Our target was the 50S ribosomal protein L7ae, an RNA-binding protein. The site was a mostly helical surface, with a hydrophobic patch bordered by polar and charged side chains.

Here is the target's sequence: MVEDIKSVYGFIEKVAEKGKIVKGVNEVTKHIERGNAKLVVSAQDVDPKEIVMHLPILCKEKGVPFIEVPSKTELGKSAKLPVNCSSIAIIDFGGLDDEAKNIIEKLTNK

And here is the starting minibinder, 70 residues long: NEKEEDEDAAEWIIKAAIIVAKEARKNGKIKKFQNYFRMMKRLVKNPKKFKRKENRRLAREFRKLVKELQ

Structure prediction before any mutation:
Amino acid sequence: MVEDIKSVYGFIEKVAEKGKIVKGVNEVTKHIERGNAKLVVSAQDVDPKEIVMHLPILCKEKGVPFIEVPSKTELGKSAKLPVNCSSIAIIDFGGLDDEAKNIIEKLTNK
Amino acid sequence: NEKEEDEDAAEWIIKAAIIVAKEARKNGKIKKFQNYFRMMKRLVKNPKKFKRKENRRLAREFRKLVKELQ
């Protein structure tokens, strides 16, 4: 589990370089609803938690894989941001589809 | 335009809130989302503040839906 989380942060860092990520709750929400999001990652240490509570519901509704990670600080770093990040959506895996599939299978029970 | 971007963001956030409210009603999970609904009610407290008719309509729909839940 801890090693799986570290691999998620490392994967996001690669996708930030090679693929396409949208960042922030508003942009993530928009892309889920428009059908563009391939994977959504949300931090568990967001305060207030209500800011991101709609994301798992929306992802379930739209059939988008949803993963939680413990730290908004680490999520922000992985996404190449100078600040904390509550959520991201991956739009394009940037050729890292096999790694994405493995992470999704391990962490979403699907 | 900053105000147009606010209206775009409002559209997606209010639509999401409506989906959450309907899902909570369907699954009997209303209590789990009470603080979320309280937060969203503050954001859409005055629907007349939204420039777009669709956002005003969405805000009123959300407020009505949450009122019917509690």

All the structures and outcomes you will meet were computed, and none was checked by experiment.

At the start, the binder's first helix ran from target Asn26 to Glu61, while its second lay against target Glu50, Met53, His54 and Ile57. Each step made substitutions in the running best binder and was compared with it.

## Step 1

A16T+Y36R+M39A was predicted to be severely damaging. Binder Ala16 had touched target Glu33 and His54, Tyr36 had covered target Glu50, Met53 and His54, and Met39 had met target Glu50. The variant could not be placed reliably, so crowding at 16 and lost packing on the second helix were only possible explanations.

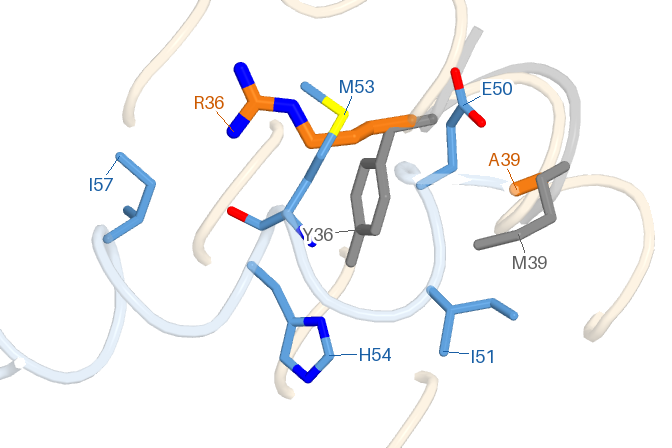
Y36R and M39A overlaid on the earlier pose near target Glu50, Met53 and His54, with old side chains gray, new ones orange and target residues blue. These views use one predicted model apiece and draw its polar contacts as dashes; the text follows the consensus of the predictions, so the two can differ.

## Step 2

K32L+F33L+N35Y was far less likely to bind, by the model. Binder Lys32 had only grazed the site, but Phe33 had rested on target Met53 and Ile57, and Asn35 on target Glu50. No dependable pose emerged; perhaps leucine covered that hydrophobic pair less fully than a ring.

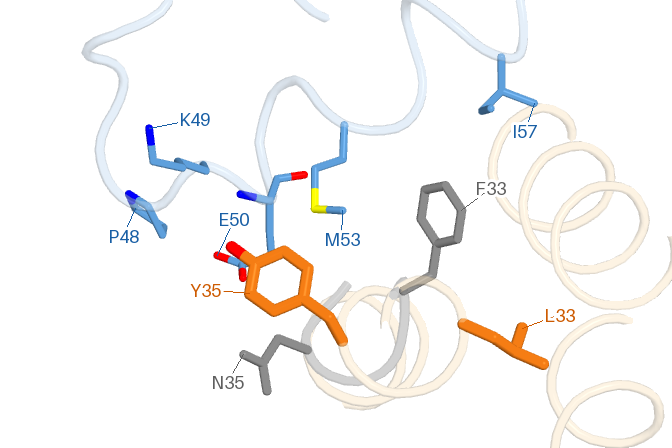
N35Y and F33L on the earlier pose, beside target Glu50, Met53 and Ile57.

## Step 3

E2F+E4F+I13H was predicted to be advantageous and became the running best. On the first helix, Ile13 had simply leaned on target Asn26 and Thr29, whereas histidine hydrogen-bonded to Asn26 and touched target Val25. In the binder's opening loop, Phe2 reached target Ile51, Phe4 found no lasting partner, and Glu5 gained a hydrogen bond to target Asn26. These gains probably outweighed some packing lost by binder Ala9 and Trp12.

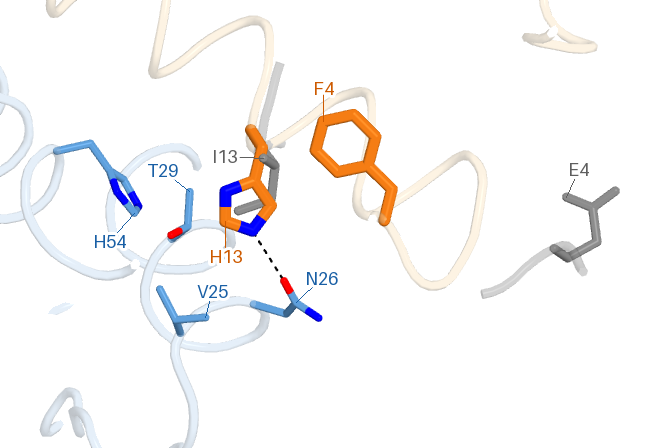
I13H and E4F, with target Val25, Asn26 and Thr29.

## Step 4

With K15N+A16F+F33Y, predicted affinity decreased sharply, and the pose became uncertain. Binder Ala16 had sat against target His54 and Leu58, its backbone hydrogen-bonded to target Glu33. So close an approach may have left no room for phenylalanine, though the other substitutions could also have hurt.

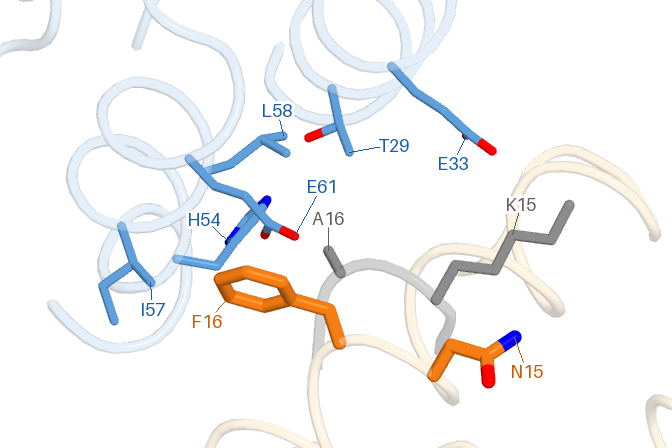
A16F and K15N near target Glu33, His54 and Leu58.

## Step 5

N27H+F33Y+Y36F was far inferior by the score and gave no trustworthy pose. Binder Asn27 had made no steady contact. But notice the rings: one gained a hydroxyl beside hydrophobic target Met53 and Ile57, and the other lost one near polar target Glu50 and His54. Either could have been a mismatch.

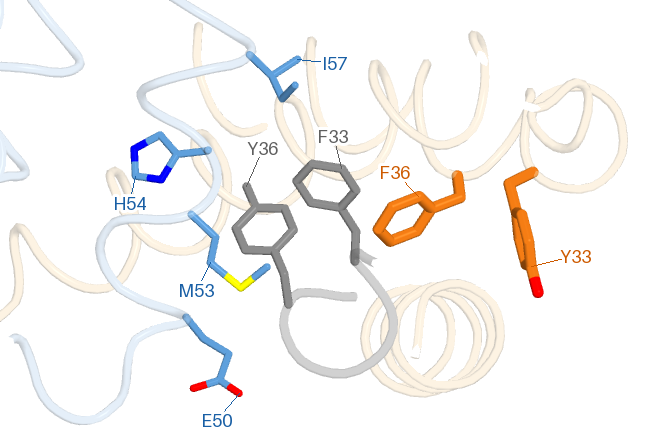
Y36F and F33Y on the earlier pose, with target Glu50, Met53, His54 and Ile57.

## Step 6

A16K+V20N was expected to be a much weaker binder. Both original side chains had touched target His54, with the valine also on target Ile57. Burying a charge and an amide there would plausibly be costly, although there was no reliable structure to inspect.

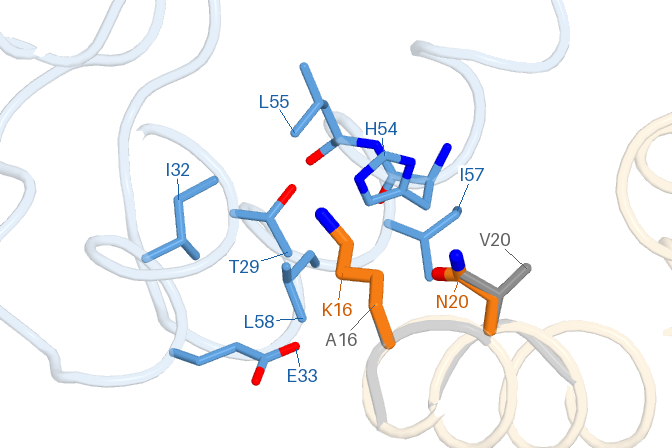
A16K and V20N on the earlier pose, facing target His54, Ile57 and Leu58.

## Step 7

Predicted affinity decreased steeply for Y36F+M39I, with no settled pose. Both original residues had lain against target Glu50. Suspicion fell again on the missing hydroxyl, but branched isoleucine might also have fitted less well than flexible methionine.

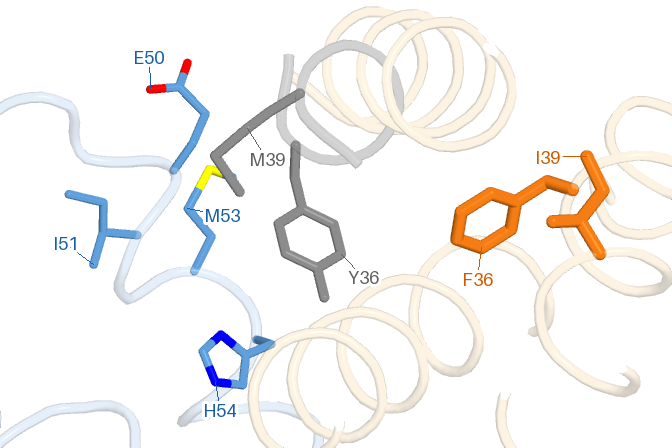
Y36F and M39I on the earlier pose, near target Glu50, Ile51 and His54.

## Step 8

E23N+F33L+Y36F was much less likely to bind, by the model, and could not be positioned with confidence. Binder Glu23 had touched target Ile57 while sitting near the like charge of target Glu61. Any relief from neutralizing it was apparently overwhelmed, perhaps by the two aromatic replacements.

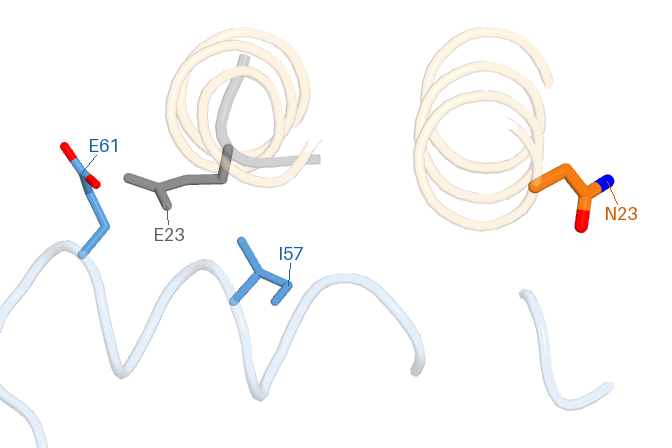
E23N on the earlier pose, beside target Ile57 and Glu61.

## Step 9

H13W+I19H was predicted to be strongly damaging. Yet the tryptophan kept the hydrogen bond to target Asn26 and added target His54, while histidine at 19 kept target Glu61 and added Leu58. Here the contacts did not explain the result.

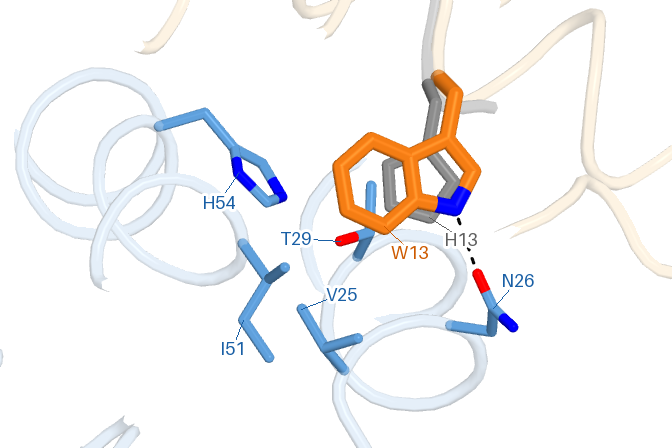
H13W among target Val25, Asn26 and His54.

## Step 10

K15D+F33H came out greatly inferior by the score. Binder Lys15 had brushed target Glu33, and aspartate now set one negative charge beside another. Histidine at binder position 33 held target Ile57 but lost Met53. Repulsion and thinner hydrophobic packing may both have contributed.

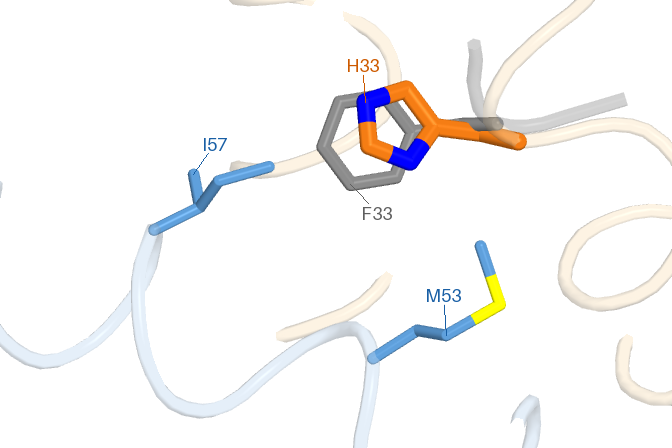
F33H beside target Met53 and Ile57.

## Step 11

With I19L+N35S, predicted affinity increased, giving a new running best. Binder Ile19 had been touching target Glu61, whereas leucine, branching farther from the backbone, also reached hydrophobic target Ile57 and Leu58. On the second helix, serine kept asparagine's contact with target Glu50 and added a hydrogen bond to it. Either could have supplied the gain.

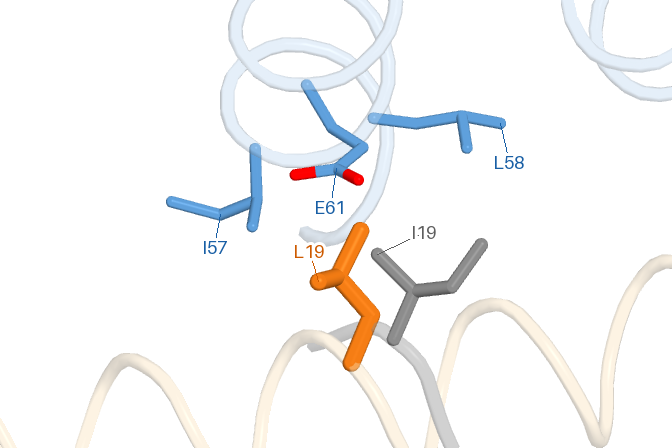
I19L with target Ile57, Leu58 and Glu61.

## Step 12

A9D+H13T+Y36M was expected to be a far weaker binder, and its placement was unresolved. It put a charge near target Asn26, removed the histidine bonded to that residue, and took the ring away from target Glu50, Met53 and His54. We could not separate these possible costs.

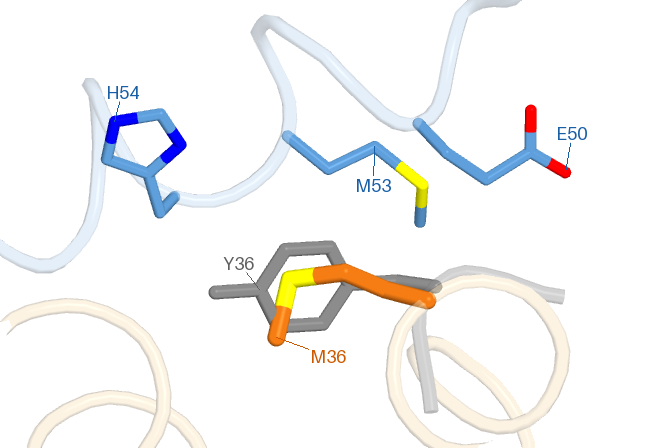
Y36M near target Glu50, Met53 and His54.

## Step 13

F2M+W12A+M39Y was superior by the score and was carried forward. Alanine kept the tryptophan's contacts with target Lys30 and Glu33 and added Thr29. Binder Met2 stayed on target Val25 and Tyr39 on target Glu50, both positions giving up target Ile51.

The loop's contacts shifted too. Binder Asp6 formed a salt bridge with target Lys30, and the backbone of binder Lys3 hydrogen-bonded to target Asn26. Binder Glu5 lost its own bond there and sat near the like charge of target Glu27. Removing the bulky tryptophan may have let this end settle, but no variant isolated that effect.

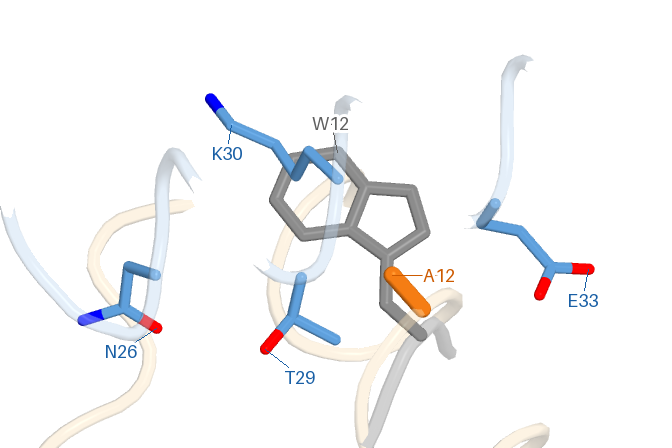
W12A facing target Thr29, Lys30 and Glu33.

## Step 14

For D6E+K15A+S35L, predicted affinity decreased. Glutamate kept aspartate's charge yet lost the salt bridge to target Lys30, suggesting that geometry mattered. Alanine scarcely reached target Glu33, where lysine had packed, and leucine touched target Glu50 without serine's hydrogen bond.

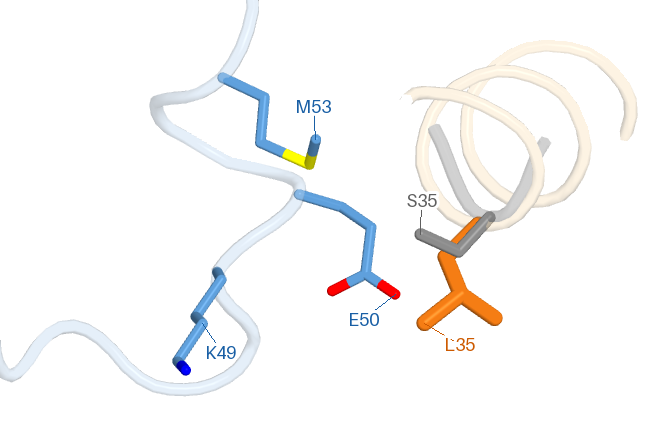
S35L beside target Lys49, Glu50 and Met53.

## Step 15

N1E+D6G+Y39F was predicted to be tolerated, about level with the running best, which stayed. The binder's first residue lost its faint contacts, and phenylalanine at 39 added target Ile51 to Glu50. The salt bridge to target Lys30 vanished again, so it was either dispensable or compensated.

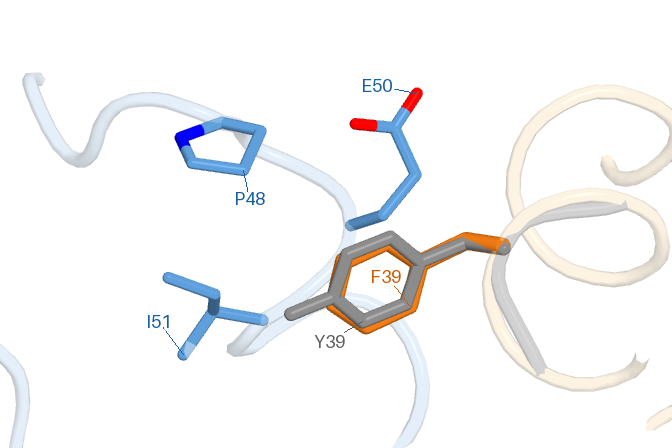
Y39F with target Pro48, Glu50 and Ile51.

## Step 16

K3E+E23Y+Y39F left predicted affinity essentially unchanged and was not kept. Binder position 3 still bonded to target Asn26, as a backbone contact can with a different side chain. Tyrosine at 23 stayed on target Ile57 without the repulsion from Glu61, and Phe39 again reached target Ile51. However, binder Leu19 lost target Leu58, possibly offsetting any gain.

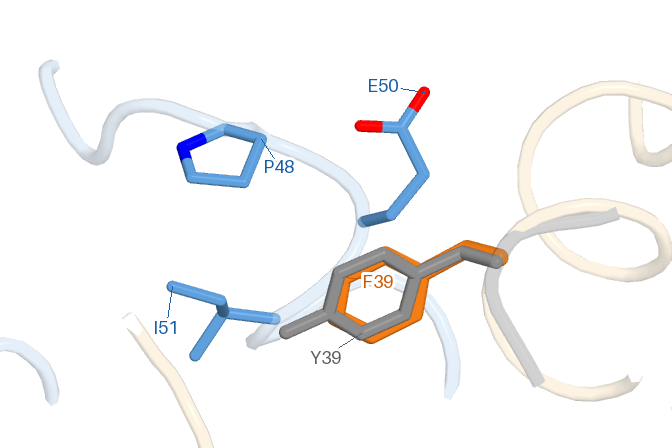
Y39F near target Pro48, Glu50 and Ile51.

## Step 17

E5H+A12H+V20N was far less likely to bind, by the model, and yielded no credible pose. Binder Glu5 had rested on target Asn26. Histidine at 12 may have crowded target Thr29 and Lys30, although tryptophan had once fitted there. Asparagine at 20 again put a polar group where valine had met target Ile57.

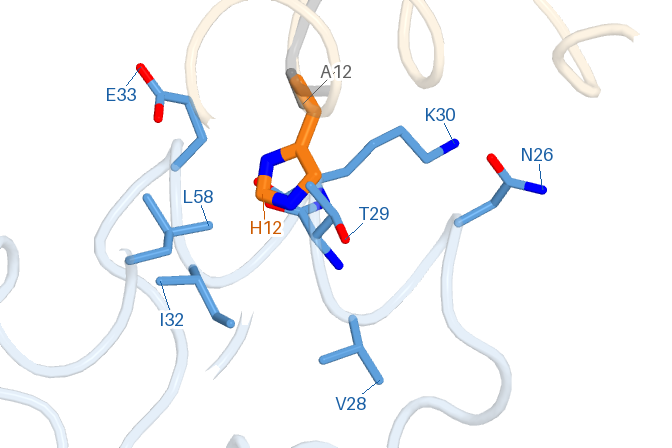
A12H on the earlier pose, near target Thr29, Lys30 and Glu33.

## What the predictions favored

The best design came from step 13 and was far superior to the start by the score, with a confidently modelled interface. It carried E2M+E4F+W12A+I13H+I19L+N35S+M39Y.

Here is its sequence: NMKFEDEDAAEAHIKAAILVAKEARKNGKIKKFQSYFRYMKRLVKNPKKFKRKENRRLAREFRKLVKELQ

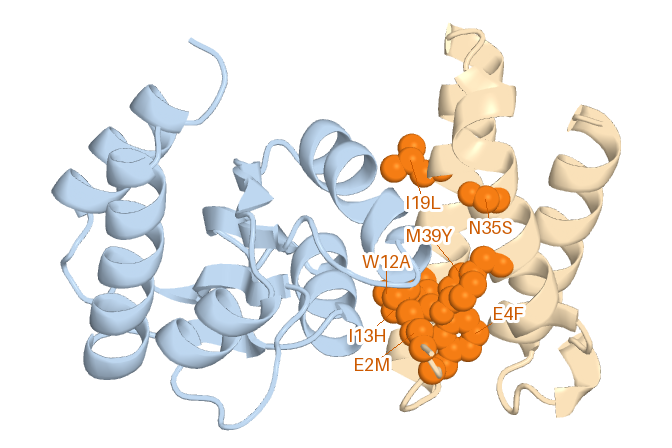
The final complex, with the target pale blue, the binder pale orange and side chains that differ from the start as orange spheres.

So what did this target want? Substitutions always came in groups, so these preferences are inferences. Over target Met53, His54, Ile57 and Leu58, the predictions favored a close-fitting binder core: small Ala16, aliphatic Leu19 and Val20, and aromatic Phe33 and Tyr36. Around it they favored hydrogen bonds, from binder His13 to target Asn26 and from binder Ser35 to target Glu50, together with alanine at binder position 12 and either tyrosine or phenylalanine at 39.

The binder's opening loop and position 23 accepted some variety. The things to avoid were an acid beside target Glu33, bulk or polarity at binder position 16, an amide at 20, and even conservative replacements of Phe33 or Tyr36. Every variant that altered one of those four binder positions was predicted to be much weaker.